# Design review: an antibody Fv against a VOC domain-containing protein

A glutamine on a helix marked the centre of this site, where both the heavy and light chains of the starting antibody Fv reached it. The target was a VOC domain-containing protein from the Rhizobium/Agrobacterium group. Nothing here was measured: structures were predicted, and each effect on binding was judged from the computed interface.

Target sequence: MAFESILAGIAVADMQRARVWYSAFFDREPDRVPMATDMEWDFPGGSTVQVFKDEDRAGSSSATLVPDDLDAELARLAELGHQPKERSSGKFEVAIFEDMDGNRLVLAEPA

Starting design: VH: EVQLVQSGAEVKKPGSSVKVSCKASGGTFNTAVINWVRQAPGQGLEWMGGIFPFDDTTNYAQKFQGRVTITADESTSTAYMELSSLRSEDTAVYFCARDEYSGGLRFDIWGQGTMVTVSS VL: QSVLTQPPSASGTPGLRVTISCSGSSSNRLSRLVNWYQHLPGTAPKLLIHSNDKRPSGVPDRFSGSKSGTSASLAISGLQSEDEADYYCAAIYLSLYELVFGGGTKLTVL

In silico complex, binder last:
């Protein structure tokens, strides 16, 4: 049996606040809201981020995103008041953001 | 077809509380966020807060935090907004509004409005 | 000081086009997604535009929205006398999870 696609799950405590945070972070509304506790964004290459309500797991999720232009995304996010919690340089330029629950959103671009 | 029907006009004294109801029909009540917006005479629209009836999660505008309580009753498909410690500047038309977009704060259906007058 | 600035009034001629502007404050902590509402006195507000430029079902196509940078615009073409109303833009102040309305624009049709 072969797997054909992947959805990366991010657990949040409050869907109302998460809707606003992630729509601003991704700079667009969700592509789907299949149920009241689940919203999804599609990305090039057939991957999906699924944000879902699970109070017990909120804040324990992590996802790495590869922007087409890291500096442009950092500038846009800064205009919204989102500063990275961590920055690092090396083989990759990395910026780490936390959402309202402490989930880690890692932006990485090869150096 | 979704409709929101609000309770009737109220006249209140300063220092009292008011509770306005908003009954939904023609849709799924618990999958939308019910919000409250007011307009004082000669003034613009002002968001007060909202409730997601699915899990009773509430969010309030900072200005009203501590004076407003928003609740929902799924068995009657009715949301309520209670504003306490009323002052004359709370005289306004109070609207409920539906956000079918799960917390996106986009109000596609509105109630007819409830006039609340605060006077001695 | 309103976070969203609208002109307090606007006027237009029947059959022509009018635009109403909405700009963010210098704080600029607002969602990029702007909604527009029409409010006829004595009635409930009505959603005209959501997500900058999307028209809900039932809104005539002579209403359109756009956004450039921190400035959003509502355009009404083929202006009619019944378009005389107050118009509000709205956005979300992200740091507080709080909906903010602009101050409103009273549109007069001459």
């Amino acid at each position: 049996m072969a797997f054909e696609s992947i959805l990366a799950g991010i657990a949040v405590a409050d869907m109302q606040r998460a809707r606003v945070w992630y729509s601003a972070f991704f700079d667009r509304e969700p592509d789907r809201v299949p149920m009241a506790t689940d919203m999804e964004w599609d990305f090039p290459g057939g991957s999906t981020v699924q944000v879902f309500k699970d109070e017990d797991r909120a804040g324990s999720s992590s996802a790495t995103l590869v922007p087409d232009d890291l500096d442009a995304e950092l500038a846009r996010l800064a205009e919204l008041g989102h500063q990275p919690k961590e920055r690092s340089s090396g083989k990759f330029e990395v910026a780490i953001f936390e959402d309202m629950d402490g989930n880690r959103l890692v932006l990485a671009e090869p150096a | 077809e979704v409709q929101l029907v609000q309770s009737g006009a109220e006249v209140k004294k300063p220092g009292s509380s008011v509770k306005v109801s908003c009954k939904a029909s023609g849709g799924t009540f618990n999958t939308a966020v019910i919000n409250w917006v007011r307009q004082a005479p000669g003034q613009g629209l002002e968001w007060m807060g909202g409730i997601f009836p699915f899990d009773d999660t509430t969010n309030y505008a900072q200005k009203f935090q501590g004076r407003v309580t928003i609740t929902a009753d799924e068995s009657t498909s009715t949301a309520y907004m209670e504003l306490s410690s009323l002052r004359s500047e709370d005289t306004a038309v109070y609207f409920c509004a539906r956000d079918e977009y799960s917390g996106g704060l986009r109000f596609d259906i509105w109630g007819q409005g409830t006039m609340v007058t605060v006077s001695s | 000081q309103s976070v969203l600035t609208q002109p307090p009034s606007a006027s237009g001629t029947p059959g022509l086009r009018v635009t109403i502007s909405c700009s963010g404050s210098s704080s600029n902590r607002l969602s990029r997604l702007v909604n527009w509402y029409q409010h006829l006195p004595g009635t409930a507000p009505k959603l005209l535009i959501h997500s900058n430029d999307k028209r809900p079902s039932g809104v005539p196509d002579r209403f359109s929205g756009s956004k450039s940078g921190t400035s959003a615009s509502l355009a009404i073409s083929g202006l009619q006398s019944e378009d005389e109303a107050d118009y509000y833009c709205a956005a979300i102040y992200l740091s507080l999870y709080e909906l903010v309305f602009g101050g409103g624009t009273k549109l007069t049709v001459l």

Numbering is sequential along each chain. Binder residues are labelled heavy or light.

## 1. Heavy F54N

Heavy F54, in CDR-H2, rested against target loop residues A36 and T37. With asparagine there, predicted binding was about the same, and the start remained the working design. The smaller, polar side chain only grazed that pair, suggesting that the ring contributed little.

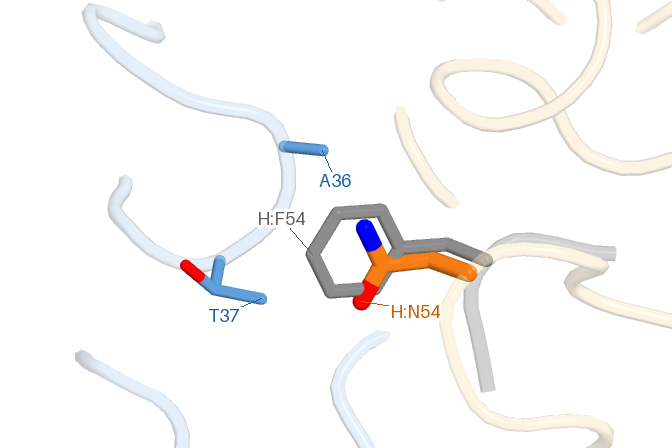
Heavy F54N beside target A36 and T37, with the old side chain gray, the new one orange and target residues blue. The close-ups each come from a single predicted structure, whose polar contacts are dashed; the text counts only contacts that most of the models share.

## 2. Heavy D55E

Neighbouring heavy D55 formed a salt bridge with K53, on a target strand. Glutamate scored level with the working design and was not kept. It preserved the bridge and reached target M15, but also approached target D14, so repulsion between acids may have offset the added packing.

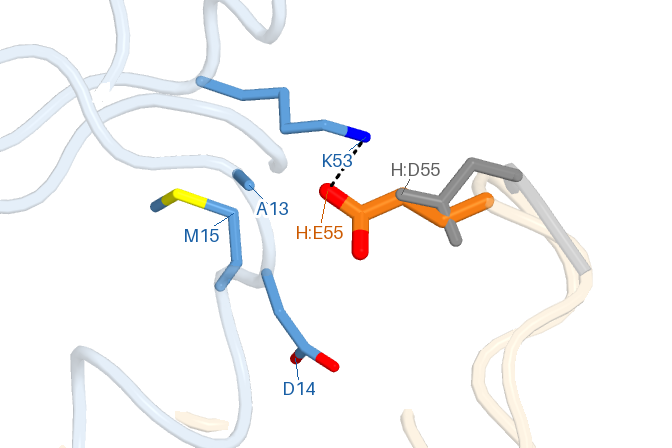
Heavy D55E with target D14, M15 and K53.

## 3. Light L94F

Light L94, in CDR-L3, lay against target helix residues A24 and L80. Phenylalanine left predicted binding essentially unchanged, and leucine stayed. The ring kept A24 and exchanged L80 for target V20, W21 and H82, apparently an even trade on a largely nonpolar patch.

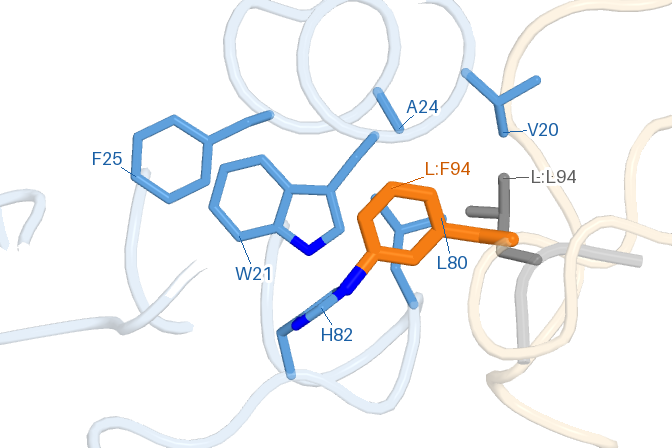
Light L94F among target V20, W21, A24, L80 and H82.

## 4. Light Y97R

Light Y97, also in CDR-L3, covered target Q16, R17 and V20 along one helix. Arginine was predicted to weaken binding greatly and was dropped. The complex could not be placed reliably, leaving the new contacts unknown. A positive charge beside target R17 was a plausible cause.

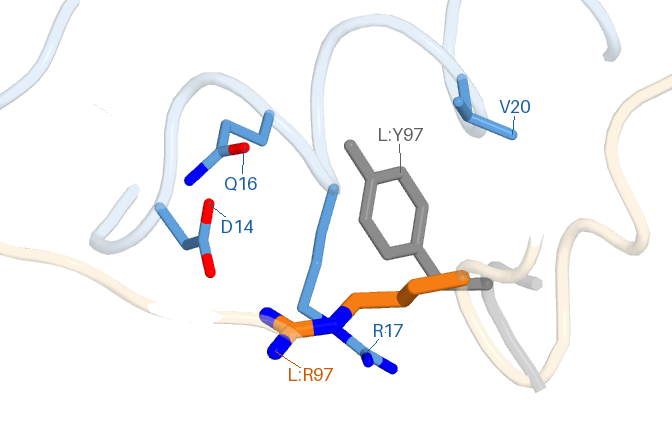
Light Y97R laid onto the earlier design's pose, with target D14, Q16, R17 and V20.

## 5. Light Y97T

The same tyrosine, over target Q16, R17 and V20, became threonine. This design scored about even with the working design and was not adopted. Threonine retained only V20, while contacts appeared elsewhere, including a salt bridge from heavy D99 to target R19. The ring thus seemed dispensable, pointing to arginine's charge or length as the earlier problem.

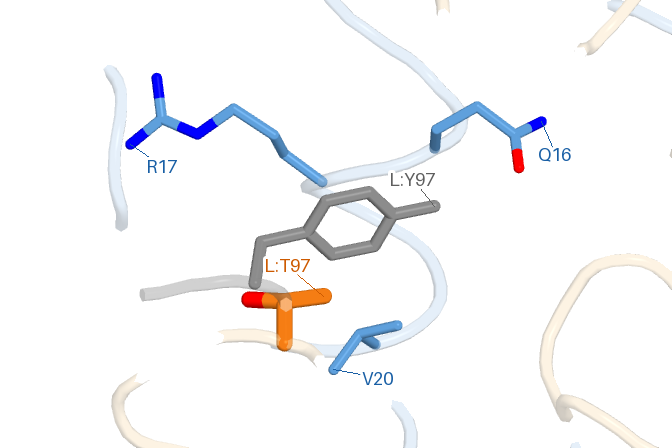
Light Y97T with target Q16, R17 and V20.

## 6. Heavy L105Y

Heavy L105, in CDR-H3, had no consistent contact with the target. The tyrosine design was predicted to bind better and became the working design.

The new ring only brushed target Q16 and V20. Around it, heavy F52 shifted from target Q16 to M15, light R29 gained target L80, and heavy T57 lost its backbone hydrogen bond to Q16. Light R32 also no longer sat close to the like charge of target R76. The benefit may have been indirect, since the tyrosine's own contacts did not explain it.

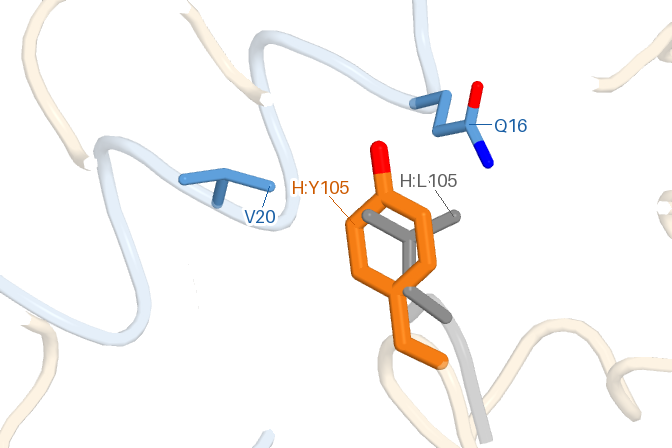
Heavy L105Y near target Q16 and V20.

## 7. Light I92L

Light I92, in CDR-L3, leaned on target V20. Its isomer leucine gave a poorer predicted binder, so isoleucine stayed. Leucine still met V20, but heavy N59 lost a hydrogen bond to target R17, and light R32 again approached target R76. Moving the side chain's branch point may have changed how the Fv sat on the helix.

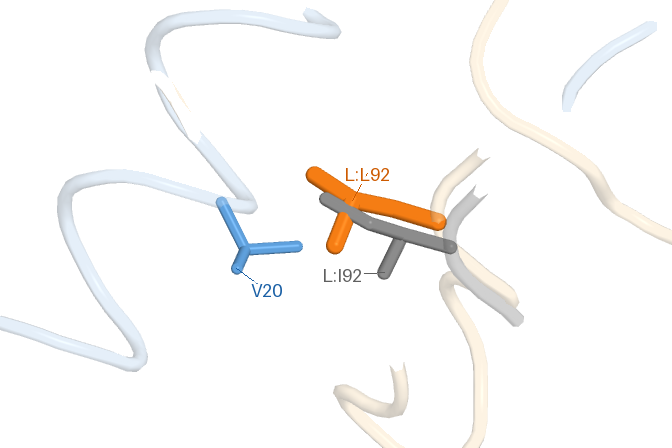
Light I92L against target V20.

## 8. Light L94E/Y97H

Two CDR-L3 mutations came together: glutamate replaced light L94, which touched target A24 and L80, and histidine replaced light Y97, which now touched target R17 and V20. The pair scored far below the working design and was discarded. No dependable binding geometry emerged. Burying a charge on a nonpolar patch would probably be costly, but neither mutation was tried alone.

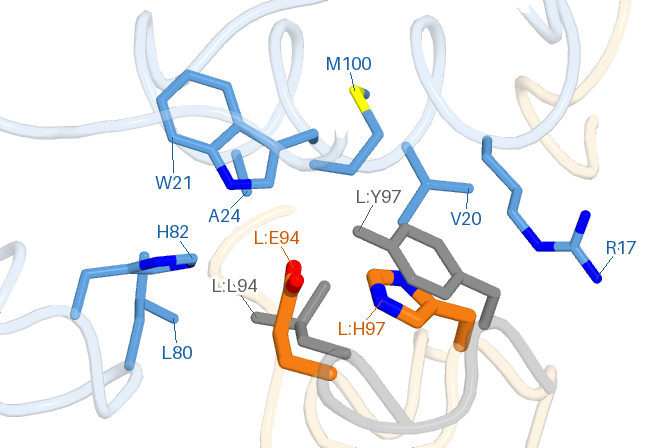
Light L94E/Y97H with target R17, V20, A24 and L80.

## 9. Heavy Y101D/light L33F

Heavy Y101, in CDR-H3, lay against target M15, hydrogen-bonded to the backbone of target Q16, and used its own backbone to bond with target R19. Light L33, in CDR-L1, only skimmed target E29. Together, the mutations were predicted to strengthen binding, and both were carried forward.

The aspartate kept the backbone bond to R19 and added a salt bridge to it. The phenylalanine spread across target S23, R28 and E29. Charge pairing and broader packing could each have helped, and their shares could not be separated.

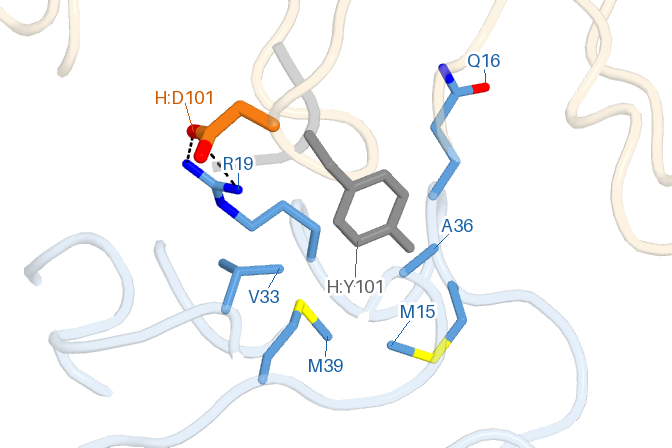
Heavy Y101D with target M15, Q16 and R19.

## 10. Heavy D55G

Heavy D55, still paired with target K53, became glycine. The design was predicted to bind much worse, and aspartate was retained. The salt bridge vanished, as did contacts from heavy T31 and S102 to target A36 and from light F33 to target E29. Since glutamate had been tolerated, the negative charge probably mattered, though glycine may also have loosened the loop.

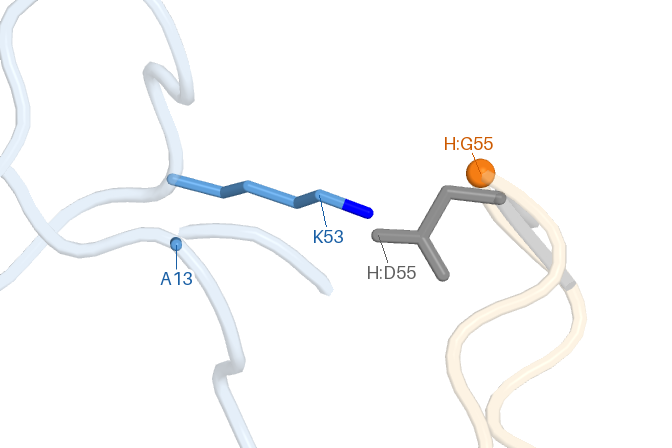
Heavy D55G with target A13 and K53.

## 11. Heavy S102V

Heavy S102, in CDR-H3, hydrogen-bonded to the backbone of target A36. Valine made a better predicted binder and entered the working design. It gave up that bond and nestled against target M15, Q16 and A36. Nonpolar packing here was probably worth more than a hydrogen bond that water could also supply.

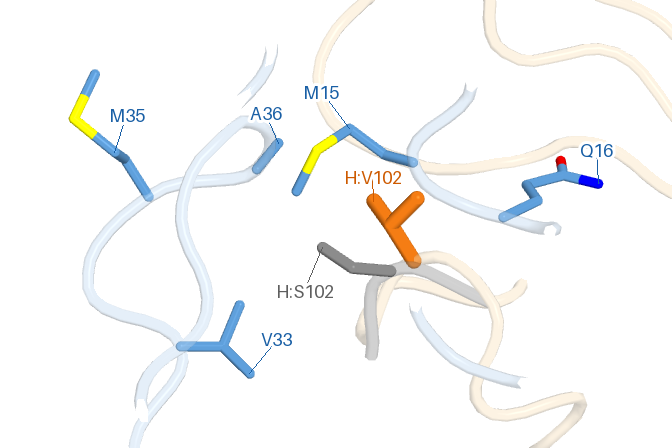
Heavy S102V among target M15, Q16 and A36.

## 12. Heavy V33H

Heavy V33, in CDR-H1, sat against target Q16. Histidine scored below the working design and was set aside. It still touched Q16, as heavy Y105 now did, but heavy V102 traded Q16 for target V33. The larger ring may have crowded the packing around the glutamine.

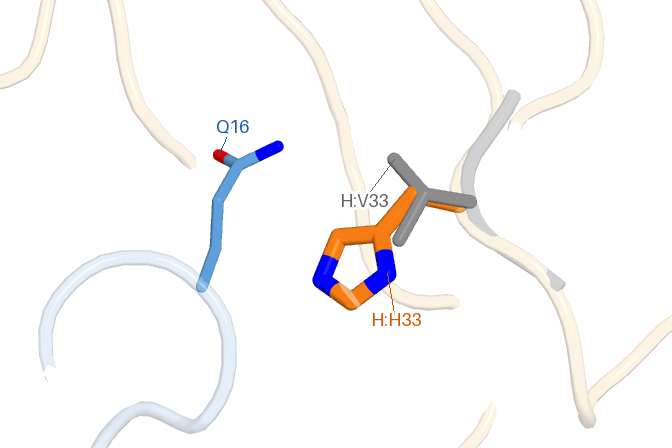
Heavy V33H beside target Q16.

## 13. Heavy N30S/V33H

Histidine again replaced heavy V33 at target Q16, this time with serine at heavy N30, which had no stable target contact. The combination was predicted to weaken binding and was not kept. Serine likewise found no lasting partner, and heavy V102 again left Q16, although heavy N59 gained a hydrogen bond there. Given the previous design, histidine was the likelier cause.

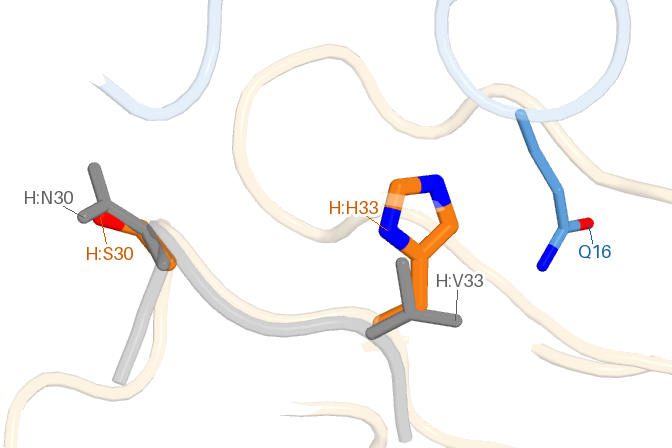
Heavy N30S/V33H with target Q16.

## 14. Heavy T31D

Heavy T31, in CDR-H1, touched target A36. Aspartate made no appreciable difference to predicted binding, so threonine remained. The acid kept the same contact and formed no salt bridge, which probably left its charge with little to add.

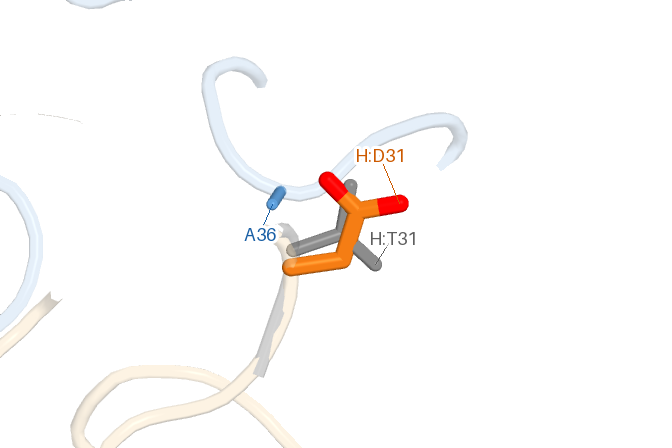
Heavy T31D beside target A36.

## The final design and what the target wanted

Design 11 was the best overall, carrying heavy Y101D/S102V/L105Y and light L33F. It was predicted to bind far better than the start, with a confidently modelled interface.

Final design: VH: EVQLVQSGAEVKKPGSSVKVSCKASGGTFNTAVINWVRQAPGQGLEWMGGIFPFDDTTNYAQKFQGRVTITADESTSTAYMELSSLRSEDTAVYFCARDEDVGGYRFDIWGQGTMVTVSS VL: QSVLTQPPSASGTPGLRVTISCSGSSSNRLSRFVNWYQHLPGTAPKLLIHSNDKRPSGVPDRFSGSKSGTSASLAISGLQSEDEADYYCAAIYLSLYELVFGGGTKLTVL

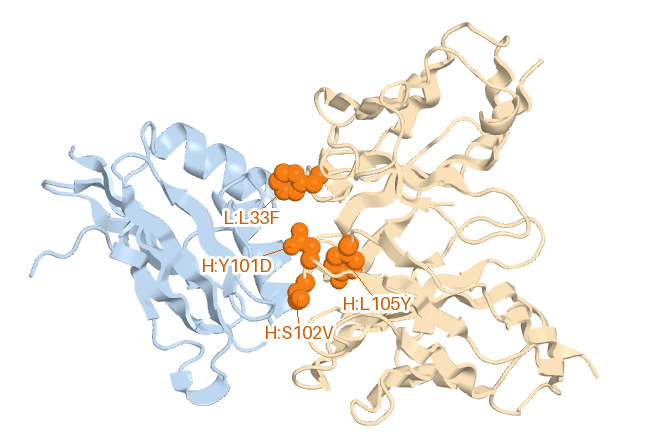
The final complex, with the target pale blue, the binder pale orange and side chains that differ from the start as orange spheres.

The predictions favored charge pairs around a closely packed helix. The best-supported was an acid at heavy 55 facing target K53. Heavy D101 paired with target R19 and light F33 covered target S23, R28 and E29, though these were favored only as a pair. Salt bridges from heavy R106 to target E29 and light R32 to target D27 persisted but were never tested.

Along the helix, the predictions favored compact, branched nonpolar side chains: valines at heavy 33 and 102 around target Q16, and isoleucine at light 92 on target V20. Tyrosine was preferred to leucine at heavy 105, while light 94 accepted leucine or phenylalanine. Heavy 31 tolerated aspartate, heavy 54 asparagine and light 97 threonine.

The predictions argued against glycine at heavy 55, histidine at heavy 33, leucine at light 92, arginine at light 97, and the light L94E/Y97H pair.